# Shaping a nanobody against a bacterial DUF5683 protein

The target was a bacterial DUF5683 domain-containing protein.

Target sequence: MKLFCLILLISSTIIFSQTENSKSIQELKNTIKDSDISYNASNIAINSYVSNEKKSVGLGIVYSLLLPGMGELYADAYDVGKYFTIADGLLWGTFIGMSAYSNWQEDNYKSYAATAAGVINDANKDEDFYANIGDYTSVYTYNEQKALERNFNEMYDEQSYFWKWNSTDERRTYRDMWNSSEQASNGIRFVVGGLILNRLVSAINAARMVSAYNNNLEEEVSWNFSVGFMSVPNLPTSLAFNVQKSF

Starting nanobody, numbered sequentially rather than by an antibody scheme: EVQLVESGGGLVQPGGSLRLSCAASGFTFSDYIMSWVRQAPGKGLEWVAVITSSSSLIDYVDSVKGRFTISRDNAKKSLYLQMNSLRAEDTAVYYCARHGKGPDSDDSSGSGVRGQGTLVTVSS

This is the structural model for those sequences.
Amino acid sequence: MKLFCLILLISSTIIFSQTENSKSIQELKNTIKDSDISYNASNIAINSYVSNEKKSVGLGIVYSLLLPGMGELYADAYDVGKYFTIADGLLWGTFIGMSAYSNWQEDNYKSYAATAAGVINDANKDEDFYANIGDYTSVYTYNEQKALERNFNEMYDEQSYFWKWNSTDERRTYRDMWNSSEQASNGIRFVVGGLILNRLVSAINAARMVSAYNNNLEEEVSWNFSVGFMSVPNLPTSLAFNVQKSF
Amino acid sequence: EVQLVESGGGLVQPGGSLRLSCAASGFTFSDYIMSWVRQAPGKGLEWVAVITSSSSLIDYVDSVKGRFTISRDNAKKSLYLQMNSLRAEDTAVYYCARHGKGPDSDDSSGSGVRGQGTLVTVSS
């Protein structure tokens, strides 16, 4: 549980990294560089404009709700968003592992109850029954306590719900297995909570990243800037700067 | 259908005796804890006696200890209450009730299944 909370907090801290602006500028530079070949610079401007469209904040949110980090991928910010995806994978792995362990220990304590205390494991036995057999030496002791409390509705049929521990050591051994299964089962609730929380945080961050992507696109459209190498006849290769302001 | 039918009530003088019977049907009688409860005129329900499915635990309210005896016959699907040394304060409608967890229990049916009751009047 504490490790999963730390992973989520670490992921949130990484999300607030200021790498988005650097990446956007670098992508634009790469686009201009890839398209500057041997003649007319007008092709560079056309390619840059056609490749940049605004993205839907709502779609980014939906993507991150389906799979954490996908809204950030949609916003070209997966270097931040990947930690949400990694956290989701770790949480699912933990969920599966804890579920398998809980079920394995449940089989263990039910089998031990049958062999050591004479319990009949059938569909009529609920979670409260298996908690109660660990707390009382026998069904008779349990029913006596419930009769003293006047809680007759919680008493058990002594044949179908029979149990009797032959020693305190046997009951404690059962109780330890039962506790191990229940702790794992209870921990699953926090893992599910972590899965939900990771999705919510990723969706909120995806909305931020899509909005930041759209705002950076508007700034770049307002100021067109290109840097490249030019070959001019009868002159050495030179570095050229072009500046254009859009209305 | 789960049914409990009480019988054996009537008018009796103080110090007299009655034996109440409860016939059960629609469920596996031997799987359930059974009890007697009573309701005096104008009063709430009062628990009287309880008996476990194997009769291994039997208990009574203090006011009837030593005078009343609860028993069951699982083969006849019947619950009994032998009431001796009856007093005027024992005047009530007596109900049998089913309790506990059994194979036939249904969360929608719930605990607290009881019959129609049989009137016991103790009067000179």

Every structure described here, and every gain, loss or lack of change, was computed rather than measured.

## CDR2 and CDR3 along the target loop

The first candidate combined T52S in CDR2 with K101I in CDR3. Binder T52 had packed against target E158 and hydrogen-bonded to it. Binder K101 had lain against target E154 and Y156, forming a salt bridge with E154 and a backbone hydrogen bond with target M155.

The modelled interaction became stronger, and both substitutions entered the parent sequence, the best design so far and the basis for the next candidate. S52 kept the hydrogen bond. I101 gave up the salt bridge but retained the other contacts, reached target Y161 and added a backbone bond to target D157, while binder P103 settled against target S160. A hydrophobic side chain may suit these tyrosines, although neither substitution was tested alone.

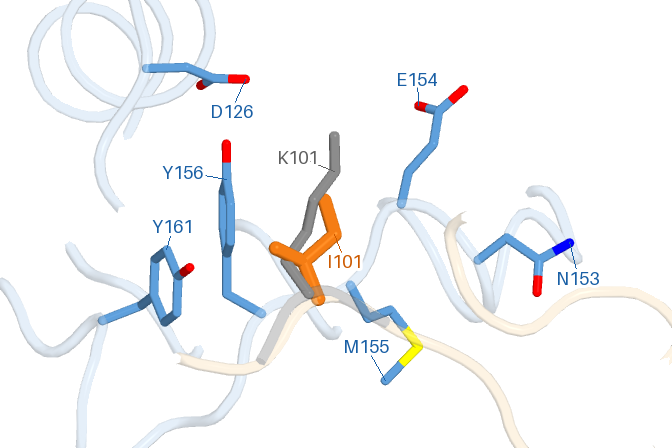
K101I, with the old side chain in gray, the new one in orange, and target residues including E154, Y156 and Y161 in blue. Here and below, any dashes link polar atoms that lie close in one sampled model; the text goes by what most predictions agree on, which may be fewer bonds.

## CDR1 beside target M155

In the parent sequence, binder I33 rested on target M155. The next candidate exchanged it for its isomer through I33L. The result was a large predicted loss, and the nanobody could no longer be placed reliably on the target. Leucine branches one carbon farther from the backbone than isoleucine, which suggested that shape mattered here as well as hydrophobicity.

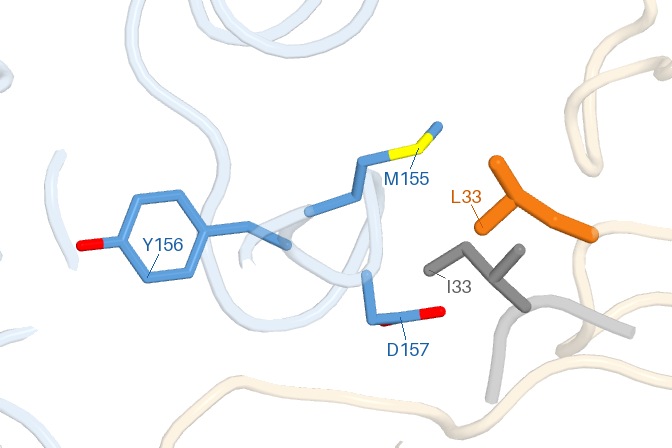
I33L beside target M155, Y156 and D157.

I33R replaced the same contact with target M155 by a long, positively charged side chain. This was also expected to hurt badly, and I33 stayed. No trustworthy arrangement emerged to inspect, but arginine was plausibly too long or too polar for a place beside methionine.

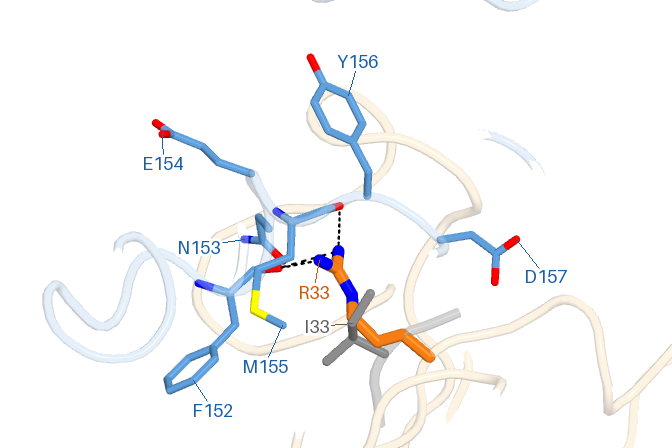
I33R with the target stretch from F152 to D157.

Another candidate paired I33E, again at the contact with target M155, with R98Q in CDR3, where the arginine had only grazed target N153. The modelled interaction became much weaker, and both were discarded. The binding geometry was uncertain. Burying a carboxylate could have been costly, as could a disturbance at the base of CDR3, and the two effects could not be separated.

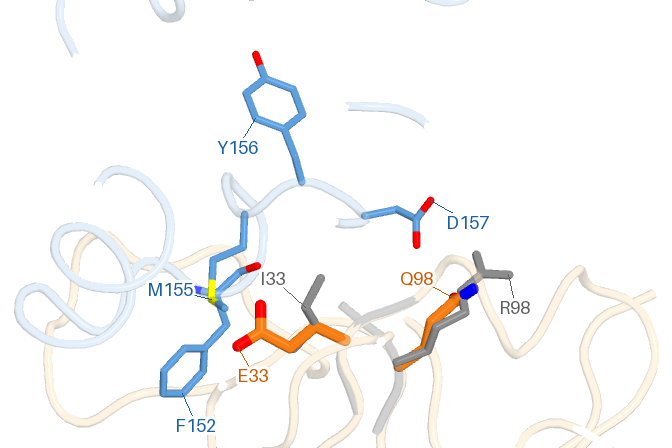
I33E and R98Q, overlaid on the parent pose, with target F152, M155, Y156 and D157.

## CDR3 from target F152 to Y161

Binder H99 lay against target F152 and hydrogen-bonded to target N153; H99I made this side chain purely aliphatic. A large predicted loss followed, so histidine was retained. The complex had no dependable pose, but isoleucine offers neither a ring nor a side-chain hydrogen bond, and either might have mattered.

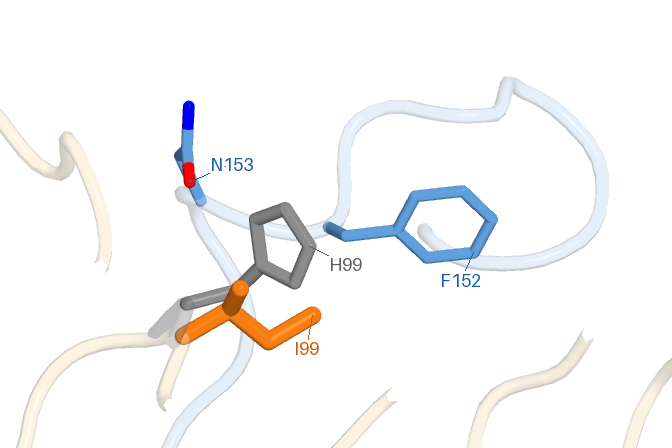
H99I next to target F152 and N153.

G102S added a small polar side chain to a binder glycine whose backbone hydrogen-bonded to target Y161. The substitution was expected to help and joined the parent sequence. The backbone bond persisted, and neighbouring binder P103 now also touched Y161. Serine, being less flexible than glycine, may have steadied the loop in a useful shape.

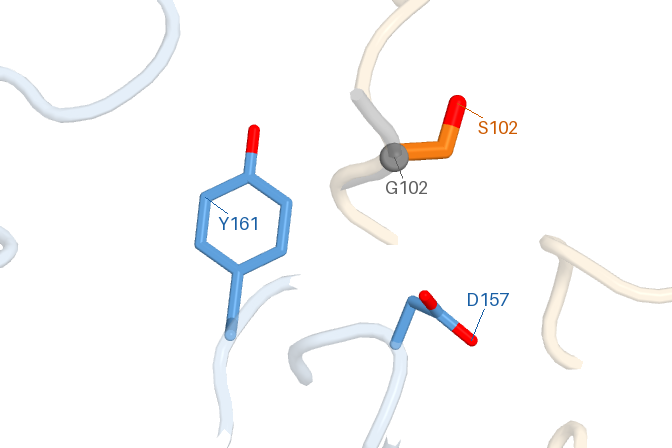
G102S with target D157 and Y161.

Farther along CDR3, S111F put an aromatic ring where serine had made only marginal contact with target N153. The modelled interaction weakened, and S111 was kept. F111 reached target F152, but the nanobody shifted. Binder Y32, I33 and L57 gained contacts with target D157, N143 and L148, respectively, and binder D31 no longer lay close to D157. However, binder S52 lost its hydrogen bond to target E158, and binder S53 its bond to D157. The new contacts apparently did not repay this disruption of CDR2.

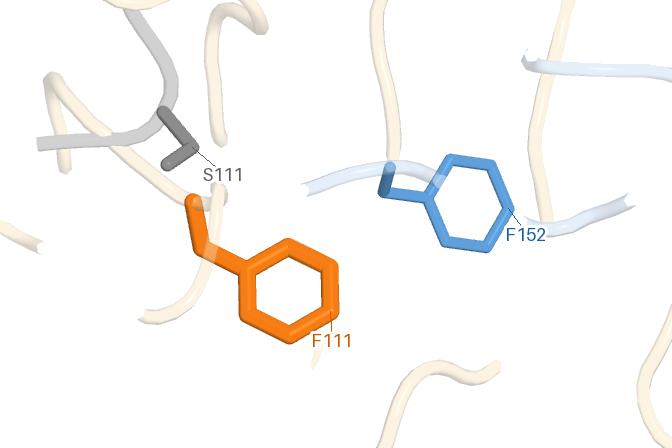
S111F beside target F152, with the parent binder overlaid on the new pose.

Binder G100 made a backbone-to-backbone hydrogen bond with target F152, and G100L gave it a bulky side chain. The predicted loss was severe, leaving the parent sequence unchanged. No reliable complex was obtained. Such a close approach of two backbones may require the small size or unusual backbone angles of glycine.

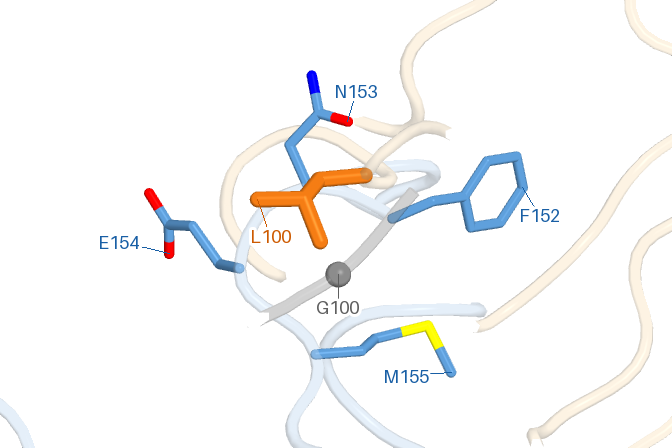
G100L, overlaid on the parent pose, with target F152, N153, E154 and M155.

## CDR1 and CDR3 around target D157

In CDR1, D31S removed a negative charge that had pressed against the likewise negative target D157. This brought a predicted gain and was carried forward. S31 still touched D157, although binder S102 lost its backbone bond to target Y161. Relief of charge repulsion was the likely benefit, apparently outweighing the lost bond.

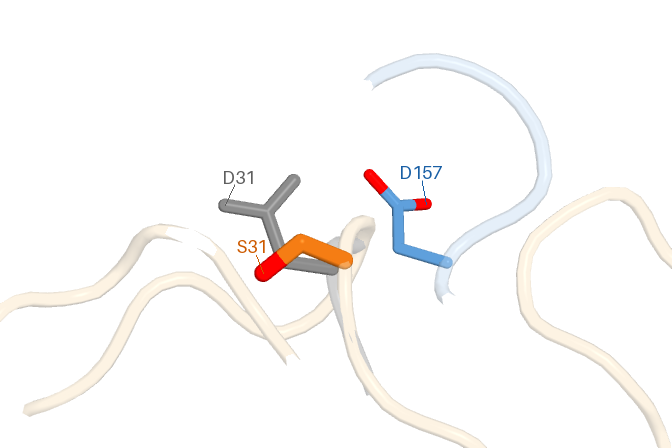
D31S facing target D157.

Binder S102 now only brushed target Y161, and S102Y enlarged it to an aromatic residue. The modelled interaction grew far weaker, so serine remained. Y102 scarcely touched Y161 either, while binder S31, P103 and S111 lost their packing against target D157, S160 and N153, respectively. The ring probably displaced its neighbours without finding a useful surface of its own.

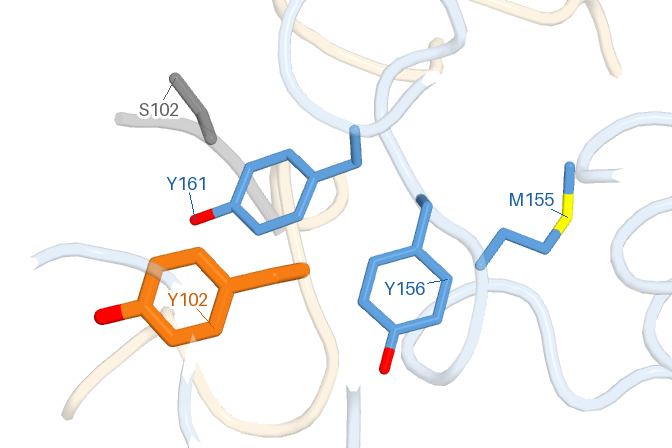
S102Y with target M155, Y156 and Y161, the parent binder overlaid on the new pose.

S31R and H99D were introduced together. Binder S31 had rested against target D157, while binder H99 had packed on target F152 and hydrogen-bonded to target N153. The pair was expected to hurt and was not adopted. R31 kept the D157 contact and bonded to target S160, and binder S53 gained a backbone hydrogen bond to target E158. D99 still touched F152 but lost the bond to N153. That loss would agree with the H99I result, although neither substitution could be blamed alone.

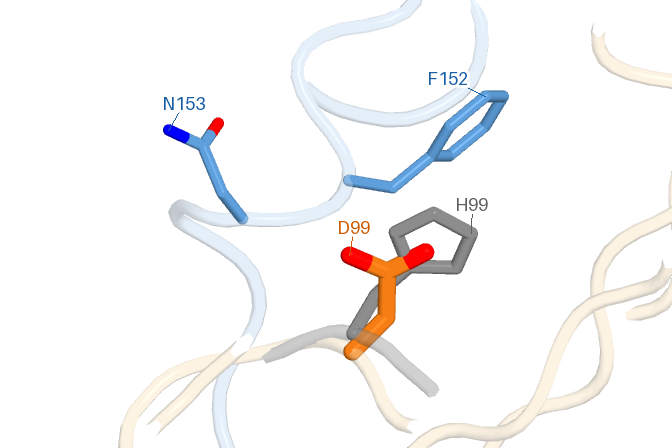
H99D beside target F152 and N153.

## The three CDRs along target M155 to Y161

S54Q lengthened a CDR2 serine that packed against target E158 and hydrogen-bonded to it through both backbone and side chain. Predicted binding was essentially unchanged, and the parent sequence stood. Q54 lost the side-chain bond to E158 but touched and bonded to target Q159, while binder S53 and S56 gained backbone bonds to E158. One polar network seemed to have replaced another of similar value.

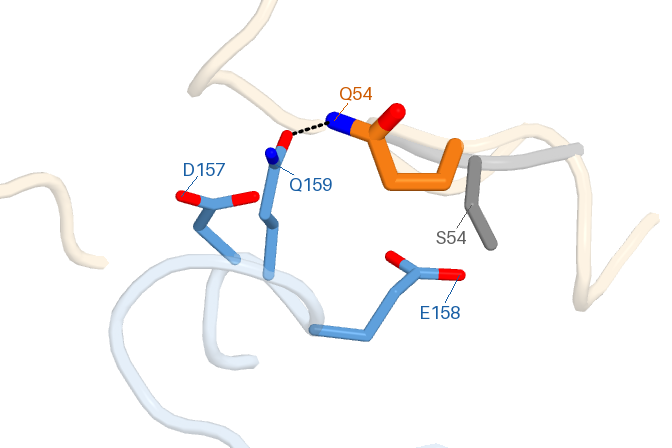
S54Q with target D157, E158 and Q159.

I101P placed proline at the CDR3 position that packed against target E154, Y156 and Y161 and made backbone bonds with target M155 and D157. The modelled interaction held about level, so I101 was retained. P101 kept the D157 bond and Y161 contact but, lacking an amide hydrogen, no longer bonded to M155. Binder S31, G100 and P103 also lost contacts. Binder S102 may have compensated by packing against Y156 and Y161 and hydrogen-bonding to the latter.

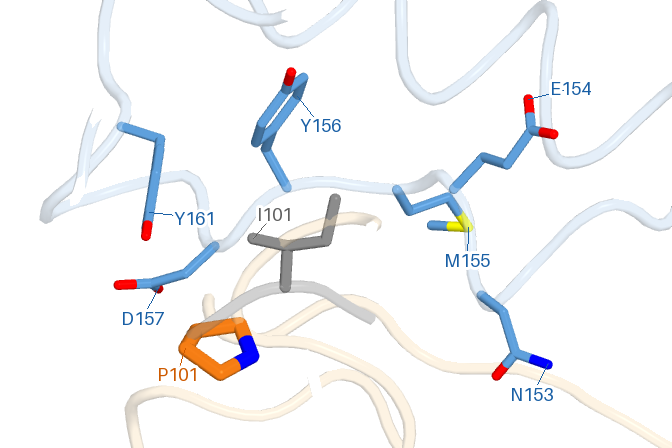
I101P with target N153 through D157 and Y161.

I33V shortened the CDR1 side chain resting on target M155 by one carbon. It was expected neither to help nor to hurt, and was not carried forward. V33 preserved the M155 contact. Valine shares the beta-branching of isoleucine, which leucine, arginine and glutamate lack, supporting the inference that this position needed a compact, branched hydrophobe.

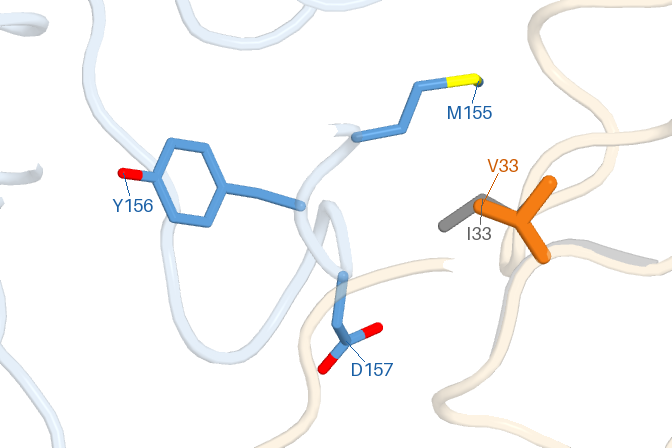
I33V beside target M155, Y156 and D157.

## The whole interface

The best design carried D31S, T52S, K101I and G102S. Together they gave a large predicted gain over the starting nanobody, with moderate confidence in the modelled interface.

Final sequence: EVQLVESGGGLVQPGGSLRLSCAASGFTFSSYIMSWVRQAPGKGLEWVAVISSSSSLIDYVDSVKGRFTISRDNAKKSLYLQMNSLRAEDTAVYYCARHGISPDSDDSSGSGVRGQGTLVTVSS

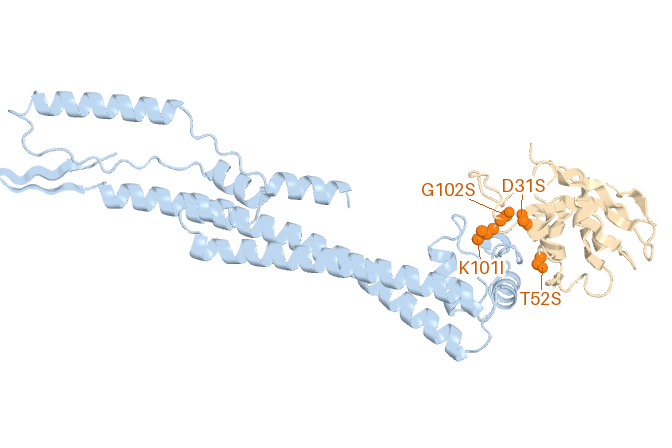
The final complex, with the target in pale blue, the binder in pale orange and the substituted side chains as orange spheres.

The predictions favored a binder that followed the target closely from F152 to Y161. In CDR3, this meant histidine at 99 against target F152 and N153, glycine at 100 for backbone pairing, a nonpolar isoleucine or proline at 101, and small serines at 102 and 111. In CDR1, they favored an uncharged serine at 31 beside target D157, and isoleucine or valine at 33 on target M155.

CDR2 supplied hydrogen bonds to target D157 and E158 from serines 52, 53, 54 and 56, with glutamine tolerated at 54. Binder W47 and V50 covered target F152, binder L57 lay on target E144 and A147, and binder D59 formed a salt bridge with target R150, though these four positions were never varied.

The predictions argued against a negative charge at binder position 31, leucine or arginine at 33, replacement of H99, and bulky side chains at 100, 102 or 111.